# Mutating a minibinder against a DUF302 domain-containing protein

The target is a DUF302 domain-containing protein from Actinomycetes.

Target sequence: MAHGNFTEHVIRRWQLPLGRAYDDATADFERLVPPIEAQRFQSLNSWEENVALVHAIAPLGLMRFGSIDALPYMRTSGTDRPGIEYLVGNHTIAERMYRHEPATMLYAPLRLLIYADDAGEAVLVIDQPSMLFGSLGDRADVAAVGRELDHKVAGVLAAMGVDVPPALAQVSIP

Starting binder sequence: MEMSYTEFYTKVKEKGLDMTDPKDVKLFQSEILGQDDLTDEEAEDLAYEYSSLMEYIDYLRER

This is the structural model for those sequences.
């Protein structure tokens, strides 16, 4: 038995100025990435129905599982910078990792941050999914889903009018 | 080593491949990338990845 098992890995963190006001950017993101409505999934009887419902409600393939707004927690400190952390994902995609490696729930759903800079303009921050999921081991099946999630993030960014980093749309050659 | 999404799209379209179909993913892997020992399971996993990329590229080209 190894004591204190750990790994070290490189992450790729994208910090993307959105060129628009914080409130405008978060409203647009929330329109493109709808909330998961857990009640609707509770009555389903098959995985196929889960996949179909996700396709119907989330055309870009990602849903908001939750969020943490910074100011309600921090207002008595005198901090006045808006920021919100979203938990963003798709359980029908994540299941294809979880069945092989449950540690993927450390990074799924994805953590995505939007905050206001000093000028009140939105900055989107996200660690690249494929780098996060690839850090959990050498499983090709997990790595493929990580790259699929890069593509879903790329789609959301493109829909918001962001210049999408090419690294989110590359194909690995063995 | 990586292939740009533009090159990927071009090669998929030139061969008339459907990246949602694992059999076509195997053809892409063997004929374009020179990899011919994918399992059915590996091809299914790659089909999700490759089809998601095709969807993204199609979106960019249609707007």
């Amino acid at each position: 038995m190894a004591h204190g098992n750990f790994t070290e890995h490189v992450i790729r963190r994208w910090q993307l100025p959105l060129g628009r006001a914080y409130d405008d950017a978060t409203a647009d993101f929330e329109r493109l990435v709808p909330p998961i409505e857990a009640q609707r999934f509770q009555s389903l009887n098959s995985w196929e129905e889960n996949v179909a419902l996700v396709h119907a409600i989330a055309p870009l393939g990602l849903m908001r599982f939750g969020s943490i707004d910074a100011l309600p927690y921090m207002r008595t400190s005198g901090t006045d910078r808006p920021g919100i952390e979203y938990l963003v994902g798709n359980h029908t995609i994540a299941e294809r990792m979880y069945r092989h490696e449950p540690a993927t729930m450390l990074y799924a759903p994805l953590r995505l941050l939007i905050y206001a800079d000093d000028a009140g303009e939105a900055v989107l921050v996200i660690d690249q999914p494929s780098m996060l999921f690839g850090s959990l081991g050498d499983r090709a099946d997990v790595a493929a889903v990580g790259r699929e999630l890069d593509h879903k993030v790329a789609g959301v960014l493109a829909a918001m009018g962001v210049d999408v980093p090419p690294a989110l749309a590359q194909v690995s050659i063995p | 080593m990586e292939m740009s999404y533009t090159e990927f799209y071009t090669k998929v379209k030139e061969k008339g491949l459907d990246m949602t179909d694992p059999k076509d993913v195997k053809l892409f892997q063997s004929e374009i990338l020179g990899q011919d020992d994918l399992t059915d399971e590996e091809a299914e996993d790659l089909a999700y990845e490759y089809s998601s990329l095709m969807e993204y590229i199609d979106y960019l080209r249609e707007r």

All structures here are computed models, so read every effect on binding as a prediction rather than a measurement.

## Design 1: E2L, E55V and Y56F

The E2L/E55V/Y56F variant's predicted affinity for the target decreases. In binder helix 3, E55V removes a salt bridge to target K152, while F56 keeps the tyrosine's contacts and adds target A158. On the binder's strand, L2 touches target S172 as well as Q170. The lost charge pair is a plausible cost, though the three mutations cannot be separated.

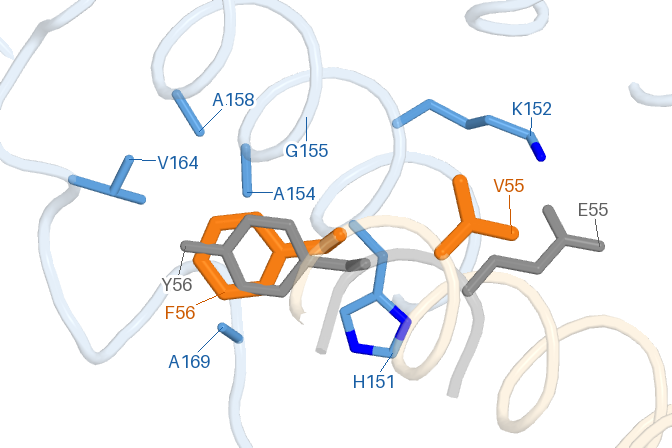
Y56F and E55V near target K152, A154 and A158, with old side chains gray, new ones orange and target residues blue. These views use one predicted model apiece and draw its polar contacts as dashes; a bond that most other predictions lack is treated as absent in the text.

## Design 2: M3V, L53I and E55D

The M3V/L53I/E55D mutant looks like a large step backward in the model. In the parent sequence, M3 forms a backbone hydrogen bond with target V171, L53 rests against target H151 and A169, and E55 pairs with target K152. The variant cannot be placed reliably on the target, so no new contacts explain the loss.

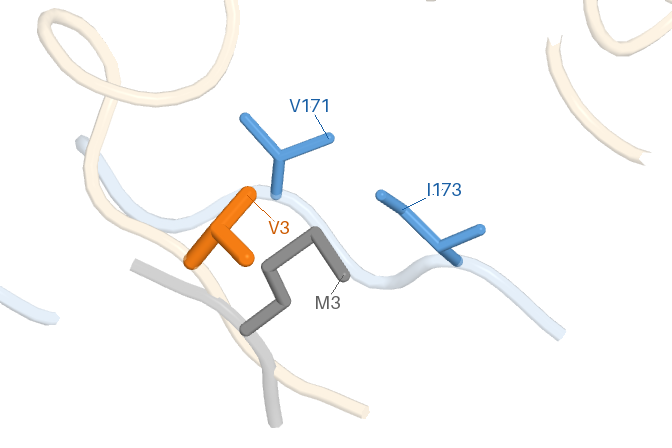
M3V beside target V171 and I173.

## Design 3: Y56R

Set against the parent sequence, the Y56R variant is predicted to be a much weaker binder. Binder Y56 covers target A154, G155, V164 and A169, and with arginine no dependable binding mode emerges. This nonpolar patch probably accommodates a charge poorly.

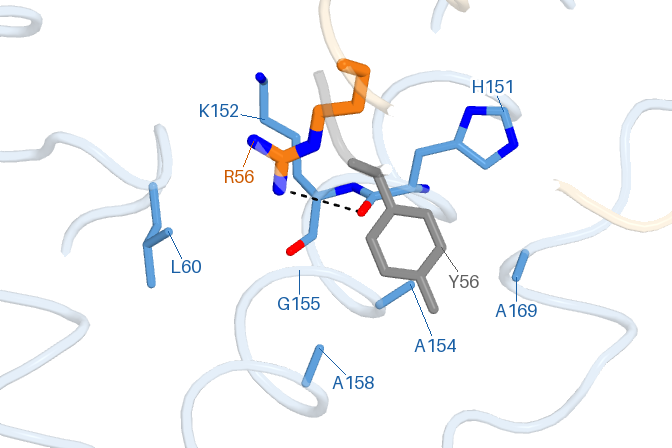
Y56R near target A154, G155 and A169.

## Design 4: L33F

With L33F, computed affinity for the target increases. Leucine in binder helix 2 contacts only target I173, whereas phenylalanine spans V171, I173 and P174. The broader ring likely buries more of this hydrophobic end of the target chain. L33F joins the parent sequence.

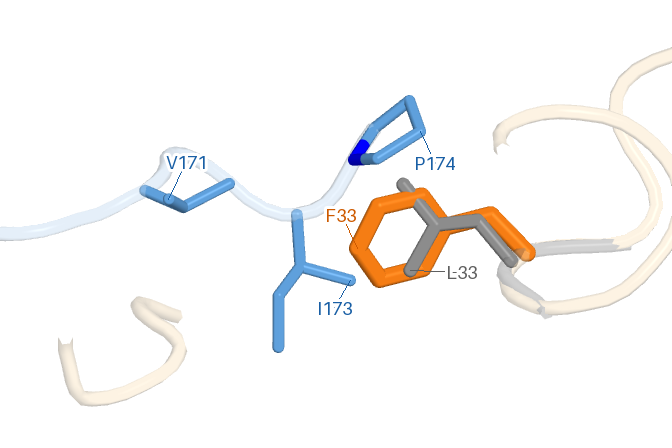
L33F beside target V171, I173 and P174.

## Design 5: E2Q and S52R

The E2Q/S52R mutant looks like a major setback for predicted binding. Binder E2 lies against target Q170, and binder S52 hydrogen-bonds to target H151, but the mutant's placement is uncertain. Arginine may be too bulky for the serine's site, although its effect is not isolated.

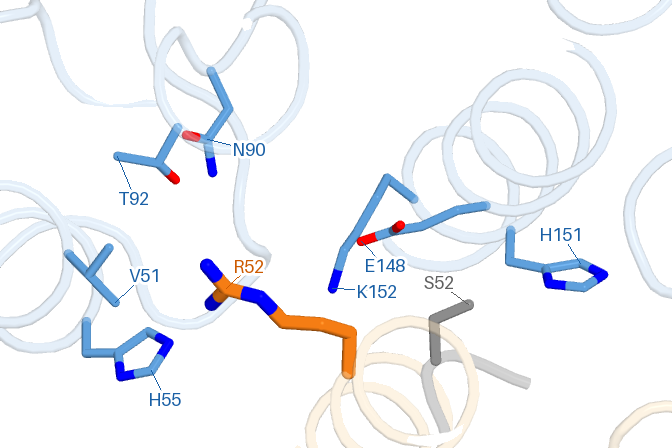
S52R near target E148, H151 and K152.

## Design 6: E2K and D45S

Compared with the parent sequence, the E2K/D45S variant is a stronger binder in the model. K2 keeps the contact with target Q170 and adds a hydrogen bond to target S172. In helix 3, S45 still touches target D141 but no longer puts a negative charge beside it. The new bond, the relief of repulsion or both could help, and both mutations carry forward.

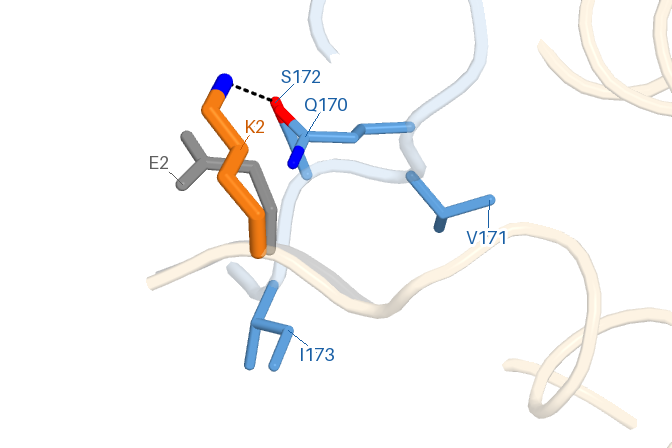
E2K beside target Q170 and S172.

## Design 7: M3Y and E49H

The M3Y/E49H variant's predicted affinity falls sharply. In the parent sequence, M3 lies along target V171 and I173, while E49 forms a salt bridge with target R147 and a hydrogen bond from its backbone to target H151. The variant yields no trustworthy complex. A mostly neutral histidine would weaken that charge pairing, and tyrosine might crowd the strand.

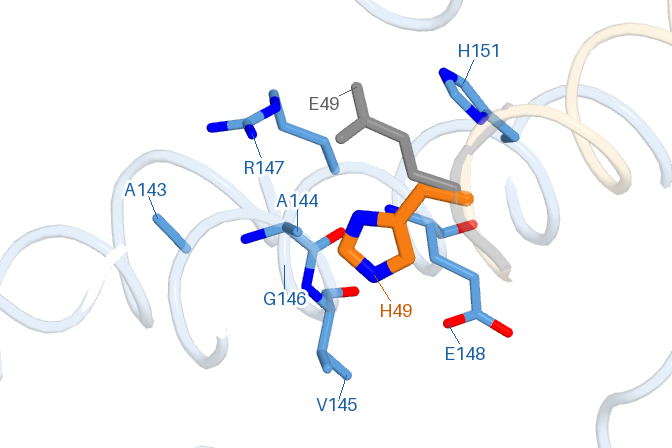
E49H, laid onto the parent sequence's pose, near target R147, E148 and H151.

## Design 8: Y56V

The Y56V mutant looks like a step backward in modeled binding. Valine keeps target A154 and picks up H151, but gives up G155 and A169. Binder L60 also meets target A158, which apparently does not make up for removing the ring.

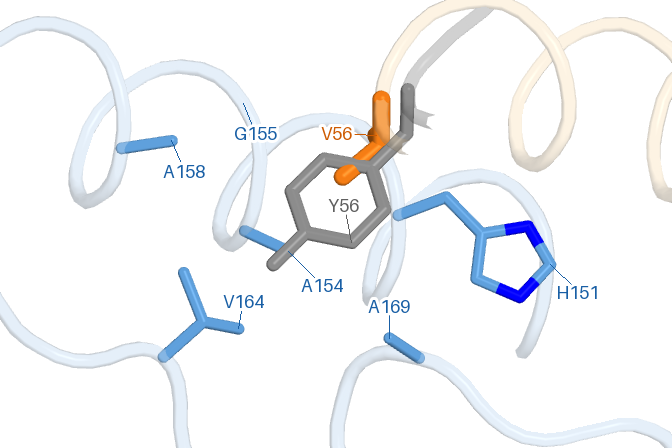
Y56V near target H151, A154, G155 and A169.

## Design 9: L53S

Next to the parent sequence, the L53S variant is expected to bind far more weakly. Binder L53 sits against target H151 and A169, and with serine the model finds no convincing arrangement. A small polar residue probably cannot replace leucine's packing between the target's helix and the neighboring loop.

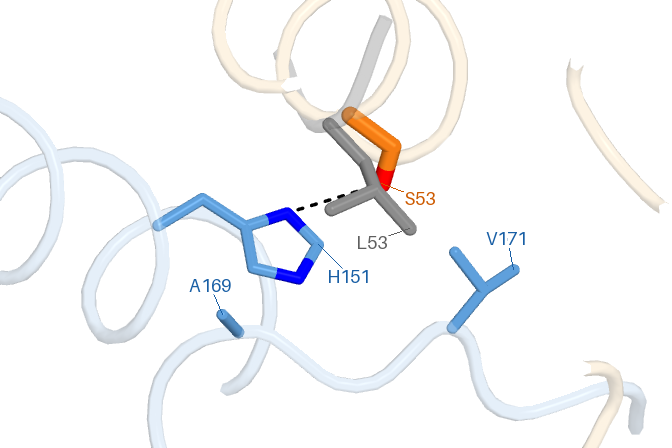
L53S beside target H151, A169 and V171.

## Design 10: Q29N, Y56V and Y59I

The Q29N/Y56V/Y59I variant's predicted affinity increases. In helix 3, I59 retains target A158 and A159 and adds G155, while V56 again contacts target H151 and A154. Position 29, in helix 2, only grazes target P174 before and after. Other contacts shift too: binder M3 gains target V171 as binder F33 loses it, and binder L53 gains target Q170.

Y56V alone is unfavorable, so the benefit appears to depend on one or both of its companions. Perhaps I59 compensates by covering target G155, which V56 leaves. All three mutations enter the parent sequence.

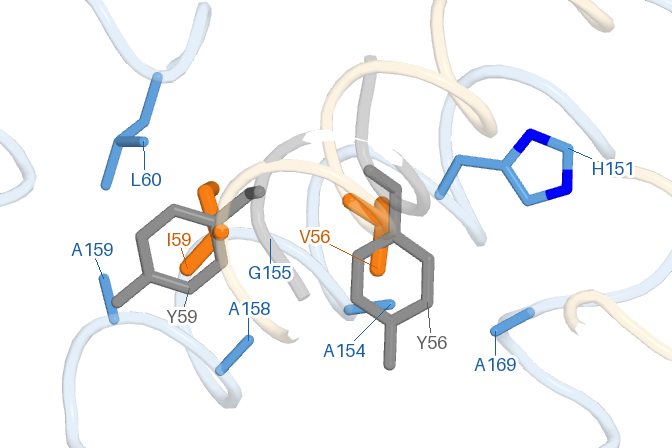
Y56V and Y59I along target H151, A154, G155, A158 and A159.

## Design 11: K2F and L60T

The K2F/L60T mutant looks like a loss in predicted binding. F2 touches target Q170 and S172, but its ring cannot supply lysine's hydrogen bond. In helix 3, T60 hardly reaches target A158, which leucine contacts, and binder R63 loses its bond to the backbone of target V162. Either site could be responsible.

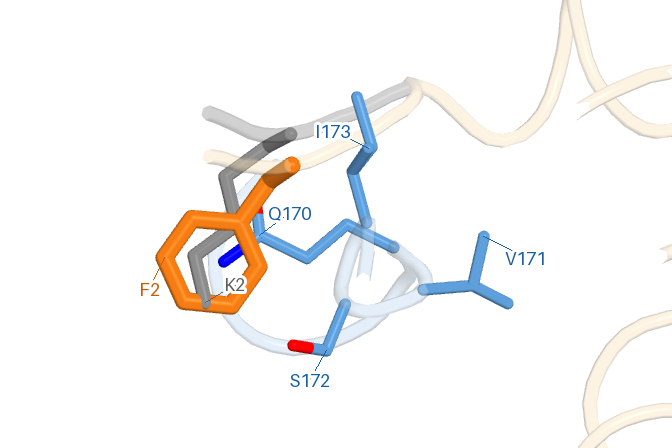
K2F beside target Q170 and S172.

## Design 12: K2N, F8I and V56I

Relative to the parent sequence, the K2N/F8I/V56I variant is a far weaker binder in the model. I56 adds target V164 and A169, but N2 lets go of target Q170 and S172, and I8 in helix 1 loses target V171. The backbone bonds from binder M1 and M3 to target I173 and V171 also vanish. The disrupted strand pairing likely outweighs the extra packing from helix 3.

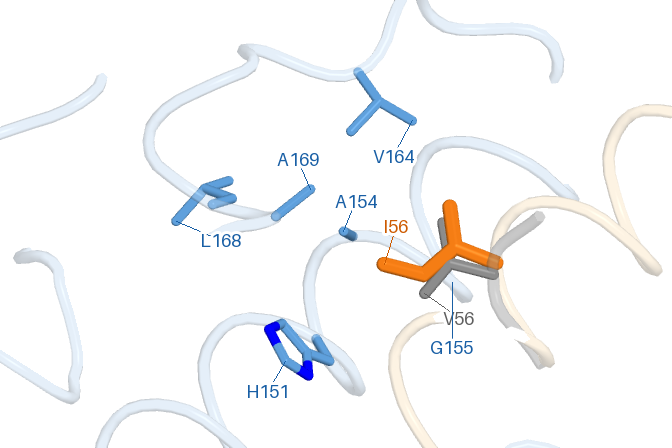
V56I near target H151, A154, V164 and A169.

## Design 13: L53I

With L53I, computed affinity drops steeply. Isoleucine keeps target H151 but trades A169 and Q170 for V171. Binder M3 and Y50 both lose target V171, and target H151 hydrogen-bonds to binder Y5 while losing its bond to binder E49. Branching closer to the backbone seems to disturb the surrounding interface, so hydrophobicity alone appears insufficient here.

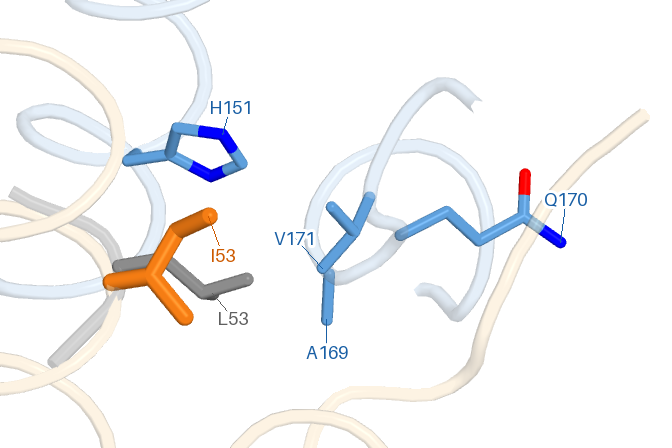
L53I among target H151, A169, Q170 and V171.

## Design 14: Y48R, E49Q and V56F

Honestly, the Y48R/E49Q/V56F mutant looks like a big step backward in the prediction. R48 replaces tyrosine's contact with target R96 by a like-charge pairing. Q49 reaches target V171 and S172 but loses the salt bridge to R147, and F56 exchanges target H151 for A158, V164 and A169. Binder residues 1 to 3 also lose their hydrogen bonds to the target. Poorer charge matching may contribute to this rearrangement.

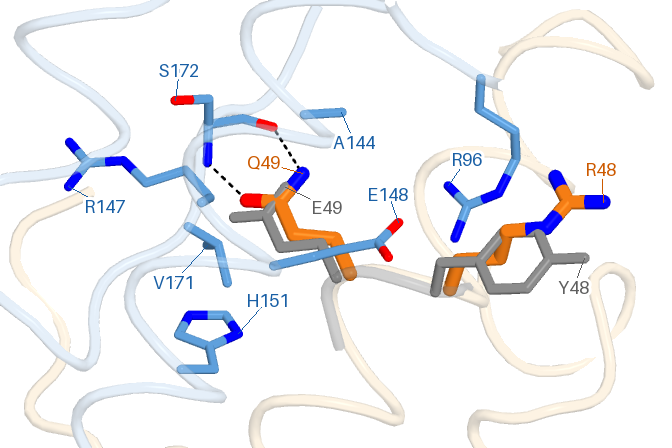
E49Q and Y48R with target R96, R147, V171 and S172.

## Design 15: S52Q and L53A

Set against the parent sequence, the S52Q/L53A variant is predicted to bind much more weakly. Both original residues contact target H151, and L53 also meets target A169 and Q170. The variant's bound position is too uncertain to interpret, but the result fits the earlier losses at binder position 53. Glutamine may add a cost of its own.

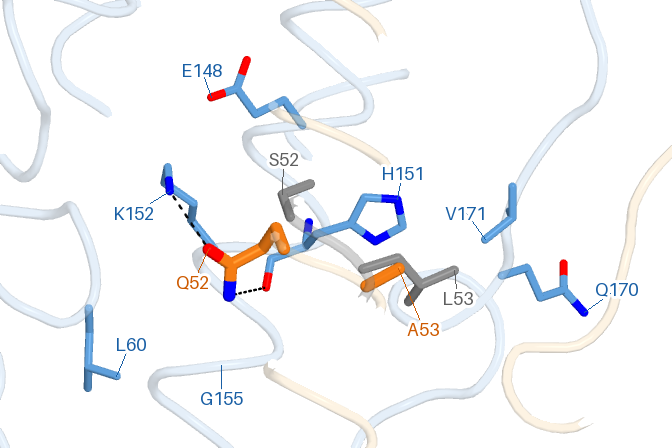
S52Q and L53A near target H151, K152 and Q170.

## Design 16: Y5F and Y48H

The Y5F/Y48H variant's modeled affinity decreases. F5, in helix 1, still touches target A169 but loses the backbone hydrogen bond to it. That bond does not use tyrosine's hydroxyl, which suggests a small shift of the chain. H48 keeps the contact with target R96, and neither mutation can be singled out.

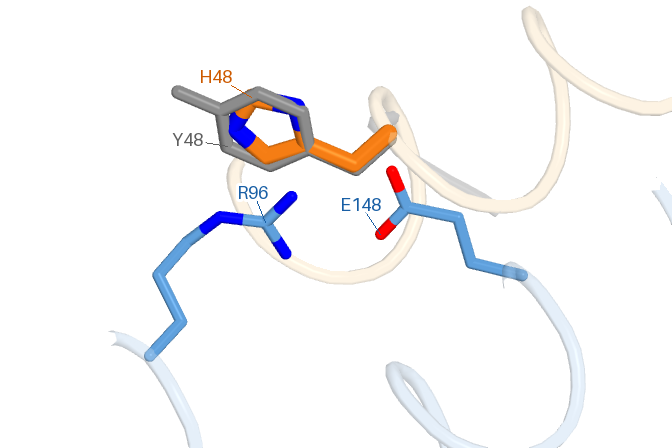
Y48H beside target R96 and E148.

## Design 17: K2T, F8M and R63E

The K2T/F8M/R63E mutant looks like a severe setback in the model. T2 loses the hydrogen bond to target S172, and M8 retains little of the ring's contact with target V171. At the binder's C-terminus, E63 gives up arginine's bonds to the backbone of target A158 and V162, plausibly because glutamate cannot donate hydrogen bonds to carbonyls. Packing around target I173 and P174 also thins.

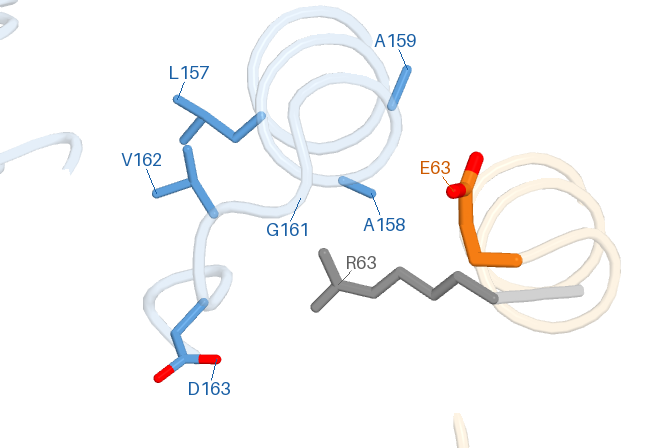
R63E near target A158, A159, G161 and V162.

## Design 18: M1S and Y48N

Compared with the parent sequence, the M1S/Y48N variant is predicted to be a roughly equivalent binder. S1 loses methionine's packing against target I173 but keeps the backbone hydrogen bond, and N48 still contacts target R96. Large side chains seem dispensable at these two positions, unless opposing effects cancel. The parent sequence stays unchanged.

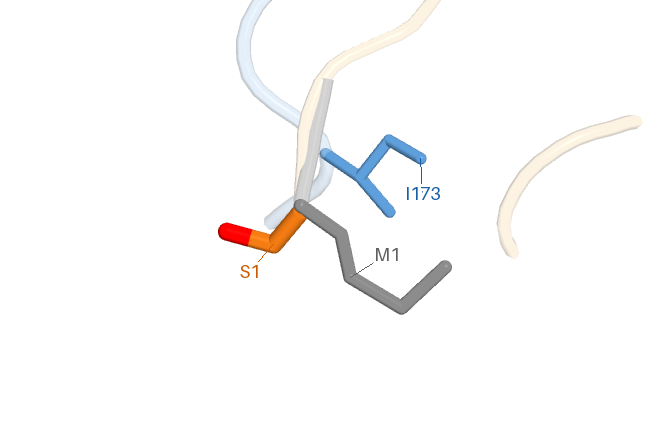
M1S beside target I173.

## The resulting binder

Design 10 is the best overall, carrying E2K, Q29N, L33F, D45S, Y56V and Y59I. It is predicted to bind far better than the starting sequence, and its interface is modeled with confidence.

Final binder sequence: MKMSYTEFYTKVKEKGLDMTDPKDVKLFNSEIFGQDDLTDEEAESLAYEYSSLMEVIDILRER

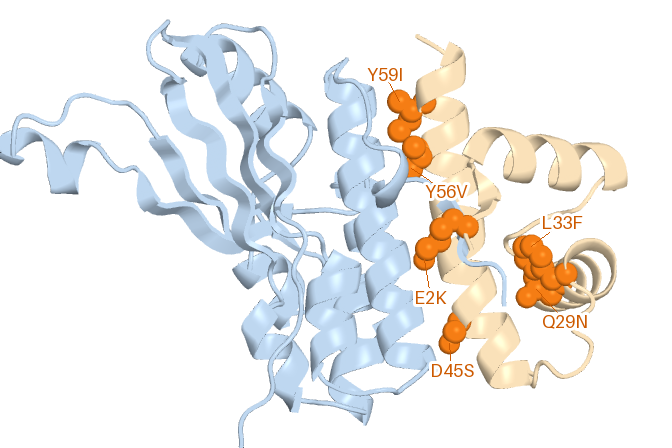
The final complex, with the target pale blue, the binder pale orange and side chains that differ from the start as orange spheres.

## What this target wants from a binder

The predictions favor backbone pairing from binder positions 1, 3 and 5 to target I173, V171 and A169. Hydrophobic side chains surround this stretch, with binder M3, F8 and Y50 against target V171, and binder F33 against target I173 and P174. Phenylalanine at 33 is the one gain traced to a single mutation. At binder position 2, lysine's hydrogen bond to target S172 appears useful.

Along binder helix 3, the models favor leucine specifically at 53, beside a small hydrogen-bonding serine at 52. They also favor charge matching, though the evidence comes from combined mutations: glutamates at 49 and 55 face target R147 and K152, and a neutral residue at 45 faces target D141. Nonpolar binder V56, I59 and L60 cover the target helix from H151 to A159, with valine favored only alongside Q29N and Y59I. Beyond the helix, binder R63 bonds to the target's backbone.

The predictions argue against isoleucine or serine at binder position 53 and arginine at 56. More tentatively, they disfavor bulky residues at 52, a positive charge facing target R96, loss of the ring at 8, and any combination that breaks the salt bridges or the backbone pairing.